Editing a nanobody against a DUF5678 domain-containing protein

The starting design is a nanobody (VHH) that sets all three of its binding loops, CDR1 to CDR3, against a DUF5678 domain-containing protein from Chloroflexota. Every structure and binding outcome here is computed, not measured.

Target sequence: MGIVLKEPTLVWQIEQLASQSTRPVEQVLEMAVRTYLDERECDAIHIETEAFWAMHDELLSKFTGQYVAMFHGDVIDYGPDASILEQRVRERLGLLPVLIAPVEPGPRRDLRWRGGRIEAAR

Starting nanobody: QVKLEESGGGSVQAGGSLRLSCAASGHTADFPFMGWFRQVPGKEREGVARINRIMDRAWYADSVRDRFTISQDNAKNTVYLQMNSLKLEDTAIYYCTLMPSGGWSYSPPFQVWGQGTQVTVSS

Residues are numbered sequentially along each chain, not by an antibody scheme. In CDR1, Asp30, Pro32 and Phe33 rest against target Arg92, Ile76 and Asp74, respectively. In CDR2, Asn52 hydrogen-bonds to target Asp74 and the backbone of Val75, while Ile54 lies against target Phe63, Ile76 and Tyr78. Binder Met55 nestles among target Glu58, Leu59, Lys62, Phe63 and Val75, and binder Arg57 forms a salt bridge with target Glu58. In CDR3, Ser101 meets target Phe71, and Tyr106 covers target Phe71, His72 and Leu96.

Each mutant is made from, and compared with, the best design so far, called the parent.

1. What does R57Y, in CDR2, do to the starting design? Prediction: The mutant ranks far worse, and the parent stays. Binder Arg57 pairs its positive charge with target Glu58, which a neutral tyrosine cannot do. Losing that salt bridge is a plausible cause, but the mutant cannot be placed reliably on the target, so the tyrosine's contacts are unknown.

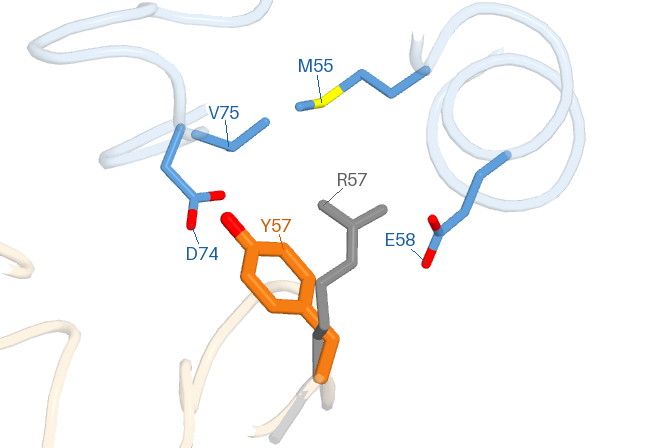
R57Y laid onto the parent's pose, with the old side chain gray, the new one orange, and target Met55, Glu58, Asp74 and Val75 blue. Each close-up shows one of several predicted models, with close polar atoms joined by dashes; the discussion ignores those that don't recur across predictions.

2. How does R57Y/Y106L, which adds a CDR3 edit, compare with the parent? Prediction: Predicted binding is reduced, and neither edit is kept. The binder gives up both the charge facing target Glu58 and the ring against target Phe71, His72 and Leu96. The drop is smaller than with R57Y alone, but without a dependable pose the contacts cannot explain why.

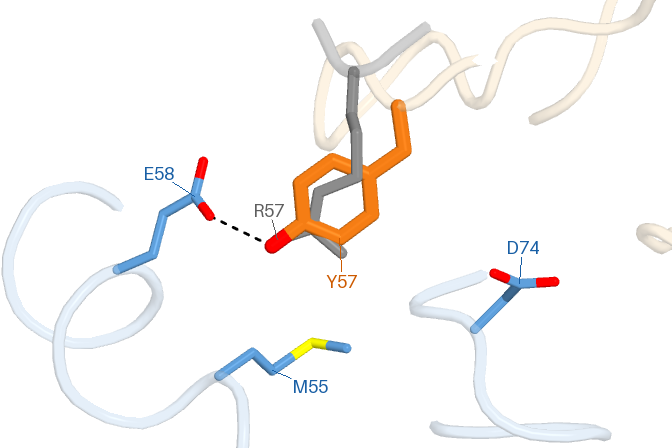
The R57Y edit with target Met55, Glu58 and Asp74.

3. What follows from P100L in CDR3? Prediction: Predicted affinity is higher, and this mutant becomes the parent. Binder Pro100 only grazes target Ile76, whereas Leu100 settles against Leu93 on a target helix. The longer, branched side chain probably suits this nonpolar surface, and removing proline may also let the loop adjust. The gain comes even though binder Tyr106 loses contact with target Leu96.

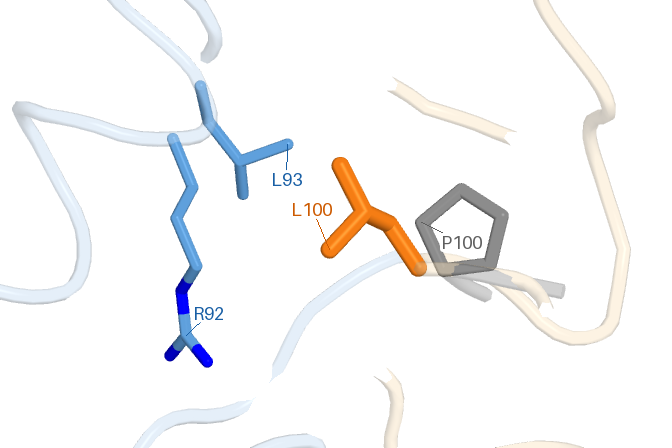
P100L with target Arg92 and Leu93.

4. How does the design fare with P32M in CDR1? Prediction: Predicted binding is greatly reduced, so Pro32 stays. In the parent, this proline sits against Ile76 on a target strand, while the mutant has no trustworthy pose. Methionine is also nonpolar, which suggests that the position needs something more particular, perhaps proline's compact shape or its restraint on the backbone.

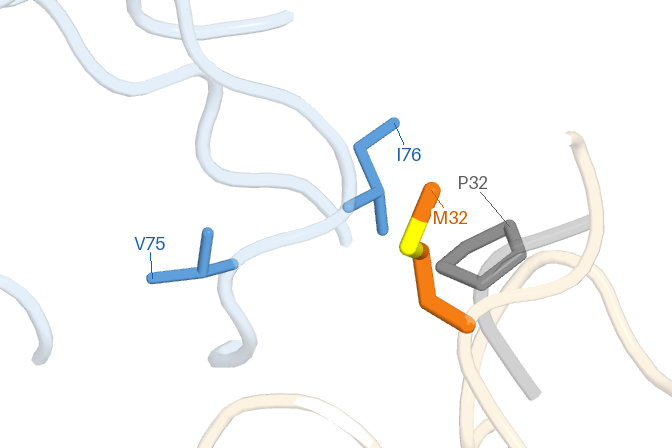
P32M with target Val75 and Ile76.

5. What is the effect of G103N/Y106F, both in CDR3? Prediction: The mutant ranks far better and becomes the parent, carrying Leu100 with it. Binder Gly103 merely brushes target His72, but Asn103 has a side chain to lay against it. Binder Tyr106 has no lasting contact in the preceding parent, whereas Phe106 lies against target Phe71, His72, Leu93 and Leu96, a largely nonpolar patch that may prefer a ring without a hydroxyl. Binder Arg57 also gains a salt bridge to target Asp74, and binder Ser101 now leans on target His72. Since the edits arrive together, neither can claim the gain alone.

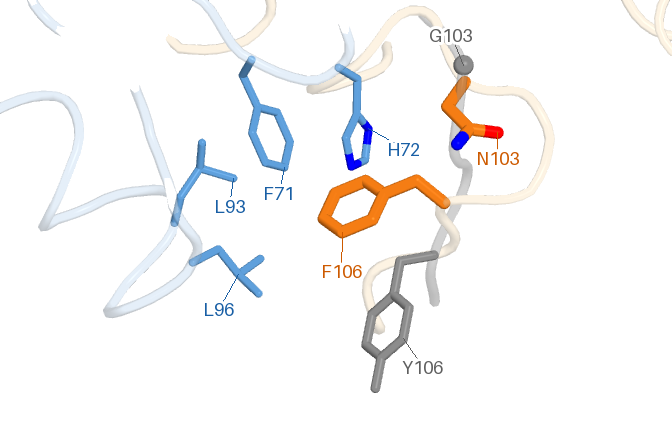
G103N/Y106F, with the old binder laid onto the new pose, beside target Phe71, His72, Leu93 and Leu96.

6. Where does F31Y/S105D, spanning CDR1 and CDR3, rank? Prediction: It ranks about level with the parent, which is retained. Neither position engages the target steadily, before or after. Elsewhere, binder Phe106 loses target Phe71, His72 and Leu93, while binder Asn103 gains a hydrogen bond to target His72 and binder Phe110 reaches target Leu96. These shifts may offset one another.

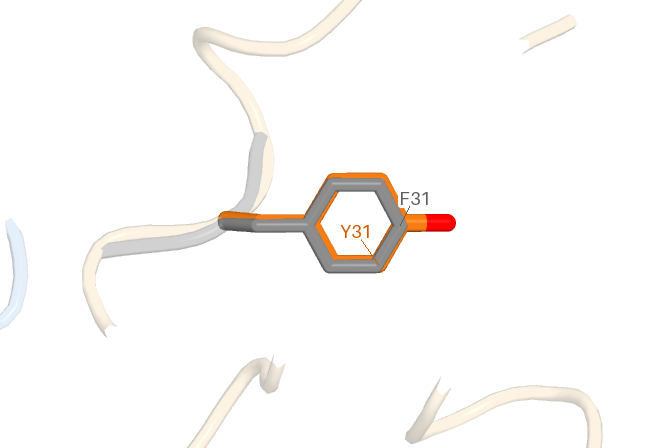
The F31Y edit, with no target residue near enough to draw.

7. What happens with W104F/P109E in CDR3? Prediction: Predicted binding is essentially unchanged, and the edits are not carried forward. One shrinks an aromatic side chain and the other adds a negative charge, but neither the old nor the new residues hold on to the target. Binder Phe106 slips off target Leu93 at no evident cost.

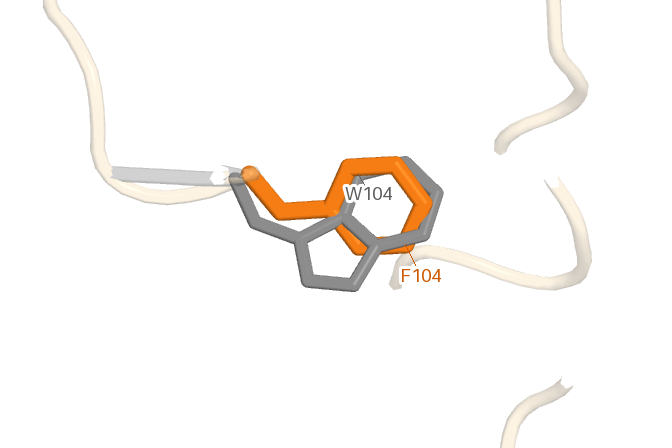
The W104F edit, with no target residue close enough to show.

8. How does A58P, in CDR2, affect the design? Prediction: Predicted affinity is about the same, so the parent stands. Although it is next to binder Arg57, position 58 makes no stable target contact as alanine or proline. The backbone here apparently tolerates proline's constraint without profiting from it.

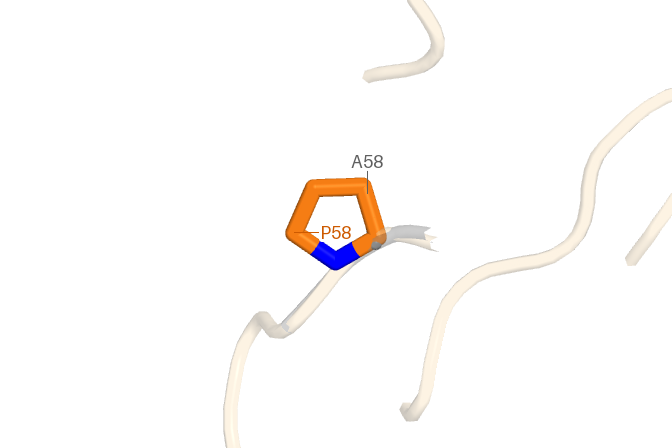
A58P, with no target residue within drawing range.

9. What does L100G do in CDR3? Prediction: Predicted affinity is lower, and Leu100 is kept. The leucine rests on target Leu93, whereas glycine only skims target Ile76, and binder Phe106 loses its Leu93 contact too. Both glycine and proline rank below leucine, suggesting that a larger nonpolar side chain helps fill this part of the interface or support the loop.

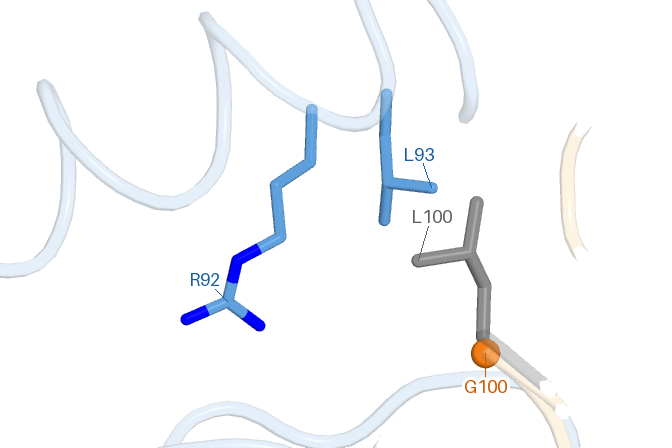
L100G with target Arg92 and Leu93.

10. How does the CDR1 edit F31Y behave alone? Prediction: The ranking hardly moves, and the parent remains. Neither ring at binder position 31 has a steady contact with the target, so the added hydroxyl seems to find no partner there. Read alongside mutant 6, this suggests that S105D also has little net effect.

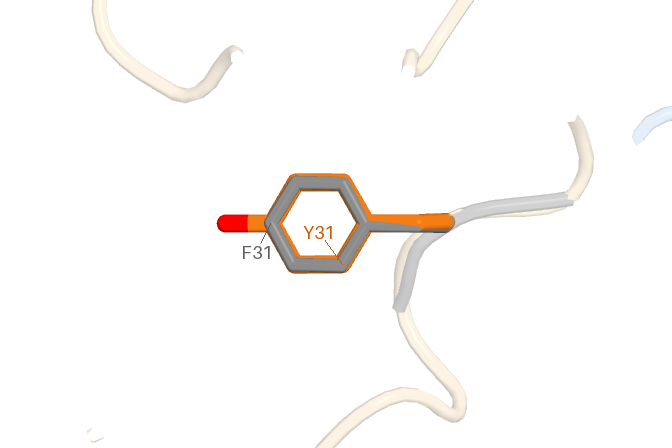
F31Y, with no target residue close enough to appear.

11. And what of W104F by itself, in CDR3? Prediction: Predicted binding is effectively unchanged, leaving Trp104 in the parent. Neither tryptophan nor phenylalanine keeps contact with the target from this position. A large aromatic residue in a binding loop can look like an anchor in the sequence without acting as one in the model.

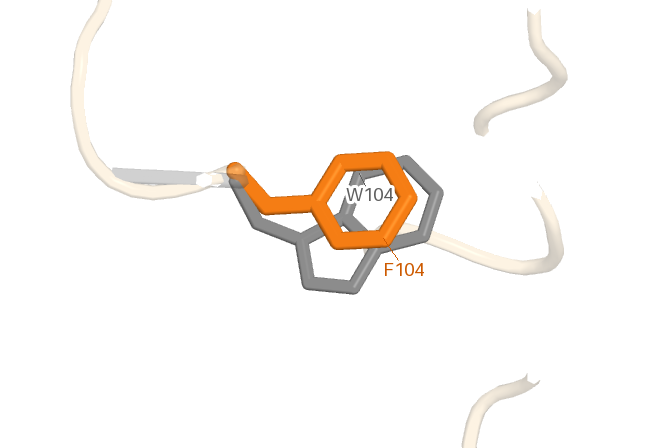
W104F, with the target's residues too distant to draw.

12. What comes of enlarging a CDR3 ring with F106W? Prediction: The mutant ranks about the same, and Phe106 stays. Tryptophan still covers target Phe71, His72 and Leu96, though it lacks phenylalanine's contact with Leu93. The patch appears to accept either hydrophobic ring, with no reward for extra bulk.

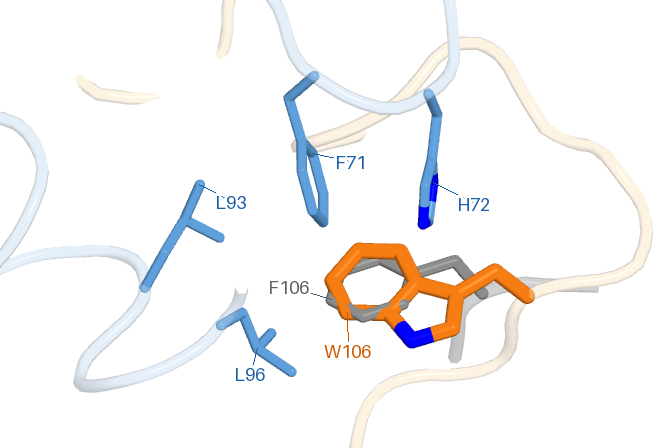
F106W with target Phe71, His72, Leu93 and Leu96.

13. How does the neighbouring CDR1 pair P32N/F33L fare? Prediction: Predicted affinity is much lower, and both edits are dropped. Binder Asn32 keeps proline's contact with target Ile76 and adds a hydrogen bond to the Val75 backbone, but Leu33 scarcely reaches target Asp74, where Phe33 rests. Binder Arg57 loses its bridge to Asp74, and binder Ser101 loses its contact with target Phe71 and its hydrogen bond to His72. New contacts, from binder Leu100 to target Phe71 and Ile76 and from binder Phe110 to target Leu93, do not compensate. The interface seems to shift broadly, and either edit could be responsible.

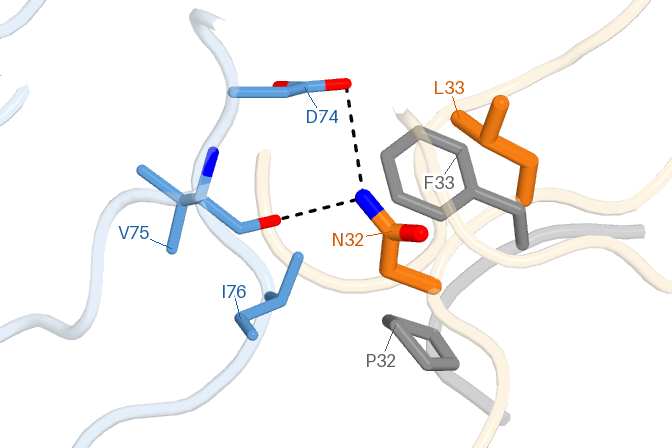
P32N/F33L with target Asp74, Val75 and Ile76.

14. What is the result of S107G/P109E in CDR3? Prediction: There is no appreciable change in predicted affinity, and the parent is kept. Both positions lack steady target contacts, with old or new residues. Binder Leu100 and Phe106 both lose touch with target Leu93, so losing those contacts may not fully explain the cost of L100G.

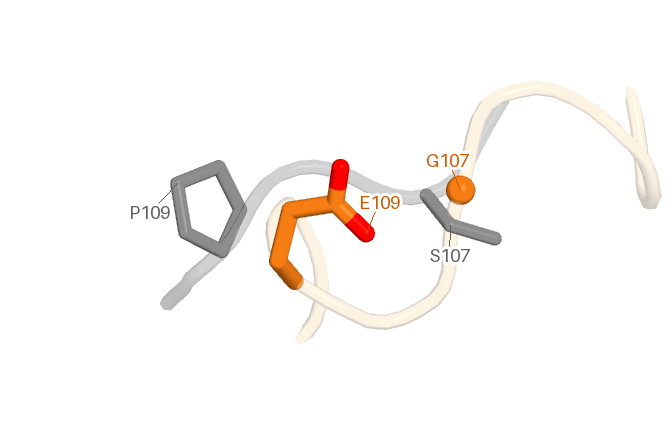
S107G/P109E, with no target residue near enough to include.

15. How does P32Y/N103K, in CDR1 and CDR3, compare? Prediction: It ranks far worse and is set aside. The edits replace the proline against target Ile76 and the asparagine against target His72 with larger residues, and no reliable pose emerges. The result fits a need for proline at binder position 32, as P32M suggests, but the lysine's share is unknown.

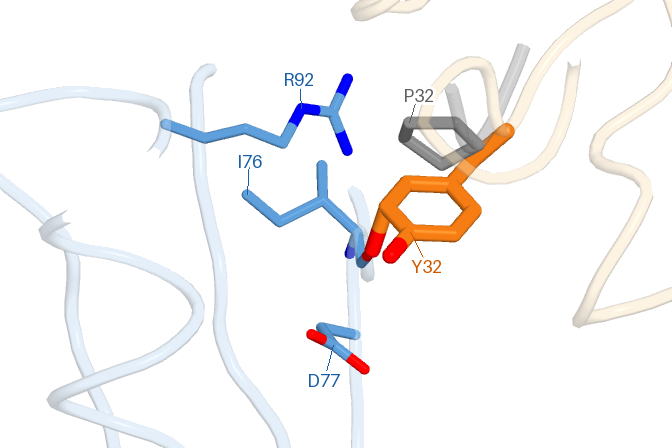
The P32Y edit with target Ile76, Asp77 and Arg92.

16. What does I54W bring to CDR2? Prediction: Predicted binding is reduced, so Ile54 remains. The isoleucine fits against target Phe63, Ile76 and Tyr78. Tryptophan keeps Ile76 and Tyr78 and adds a hydrogen bond to the Ile76 backbone, but it loses Phe63, and binder Leu100 parts from target Leu93. A compact, branched side chain probably fits between helix and strand better than a broad, flat ring.

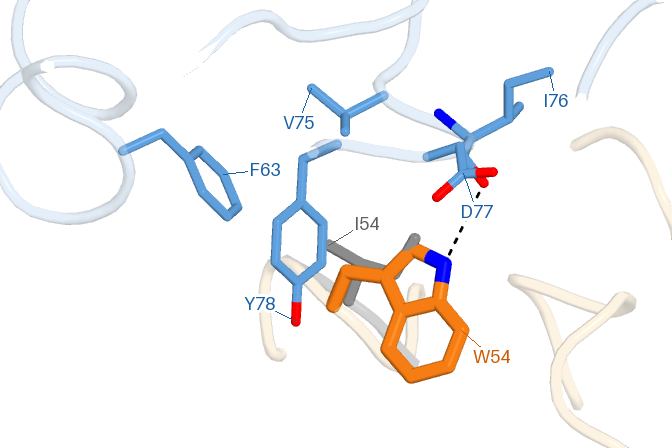
I54W with target Phe63, Val75, Ile76, Asp77 and Tyr78.

17. How does the design respond to N52Q in CDR2? Prediction: Predicted affinity is far lower, and the parent keeps Asn52. The asparagine hydrogen-bonds to both target Asp74 and the Val75 backbone, while glutamine retains only the backbone bond. Binder Arg57 also loses its bridge to Asp74, and binder Phe106 leaves target Leu93. The amide group is the same, so the extra methylene likely puts it out of register with the polar network around Asp74.

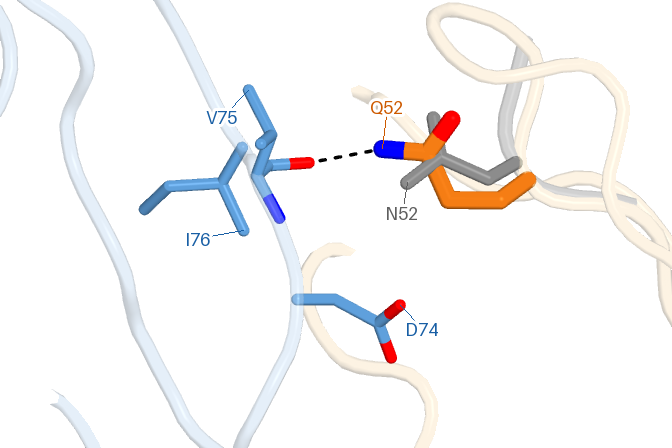
N52Q with target Asp74, Val75 and Ile76.

18. What happens when D30I makes a charged CDR1 position nonpolar? Prediction: Predicted binding is roughly unchanged, and the edit is not adopted. In the parent, Asp30 both lies against target Arg92 and forms a salt bridge with it. Isoleucine keeps the contact without the charge pair. The bridge may be worth little, or nonpolar contact with the arginine may make up for it.

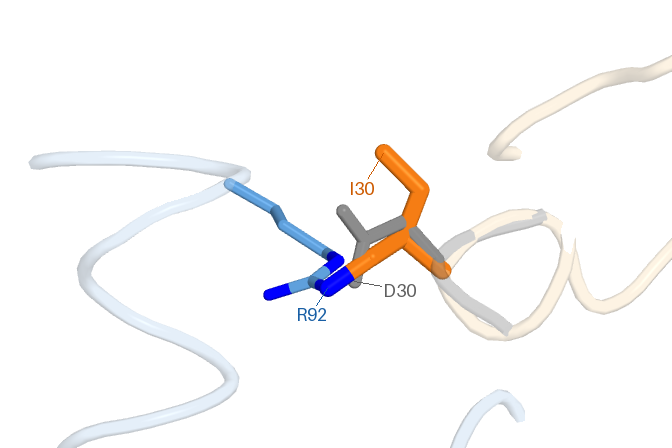
D30I with target Arg92.

The best design overall is mutant 5, which carries P100L/G103N/Y106F. It ranks far better than the start, and its interface is predicted with moderate confidence.

Final nanobody: QVKLEESGGGSVQAGGSLRLSCAASGHTADFPFMGWFRQVPGKEREGVARINRIMDRAWYADSVRDRFTISQDNAKNTVYLQMNSLKLEDTAIYYCTLMLSGNWSFSPPFQVWGQGTQVTVSS

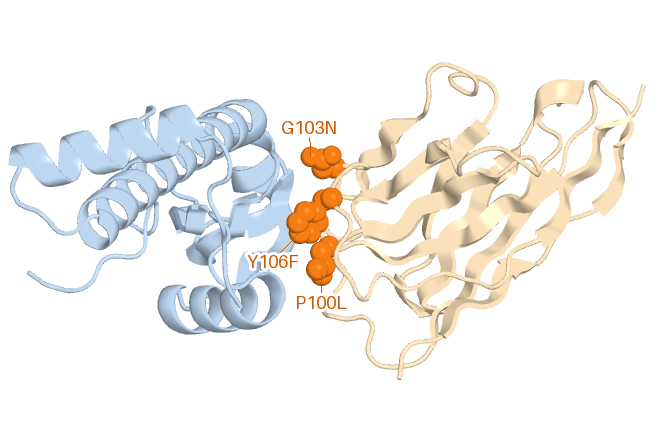
The whole final complex, with the target pale blue, the binder pale orange and the side chains that differ from the start as orange spheres.

Against this target, the predictions favor a precise fit along the strand that holds Asp74, Val75 and Ile76. On the binder, that means a short amide at Asn52, a positive Arg57 that reaches target Glu58 and Asp74, a compact, rigid Pro32, and a branched, nonpolar Ile54. Binder Phe33, Met55 and Ser101 also sit in the interface, though no mutant tests them individually.

At the patch formed by target Phe71, His72, Leu93 and Leu96, the predictions favor hydrophobic coverage from CDR3: leucine at binder position 100, and Asn103 together with phenylalanine or tryptophan at 106. The edits tried at binder positions 31, 58, 104, 105, 107 and 109, which lack steady target contacts, make little difference, and position 30 does about as well with isoleucine as with aspartate. The changes to avoid, on these predictions, are lengthening Asn52, trading Arg57 for tyrosine, replacing Pro32, putting a bulky ring at Ile54 and stripping away the side chain of Leu100.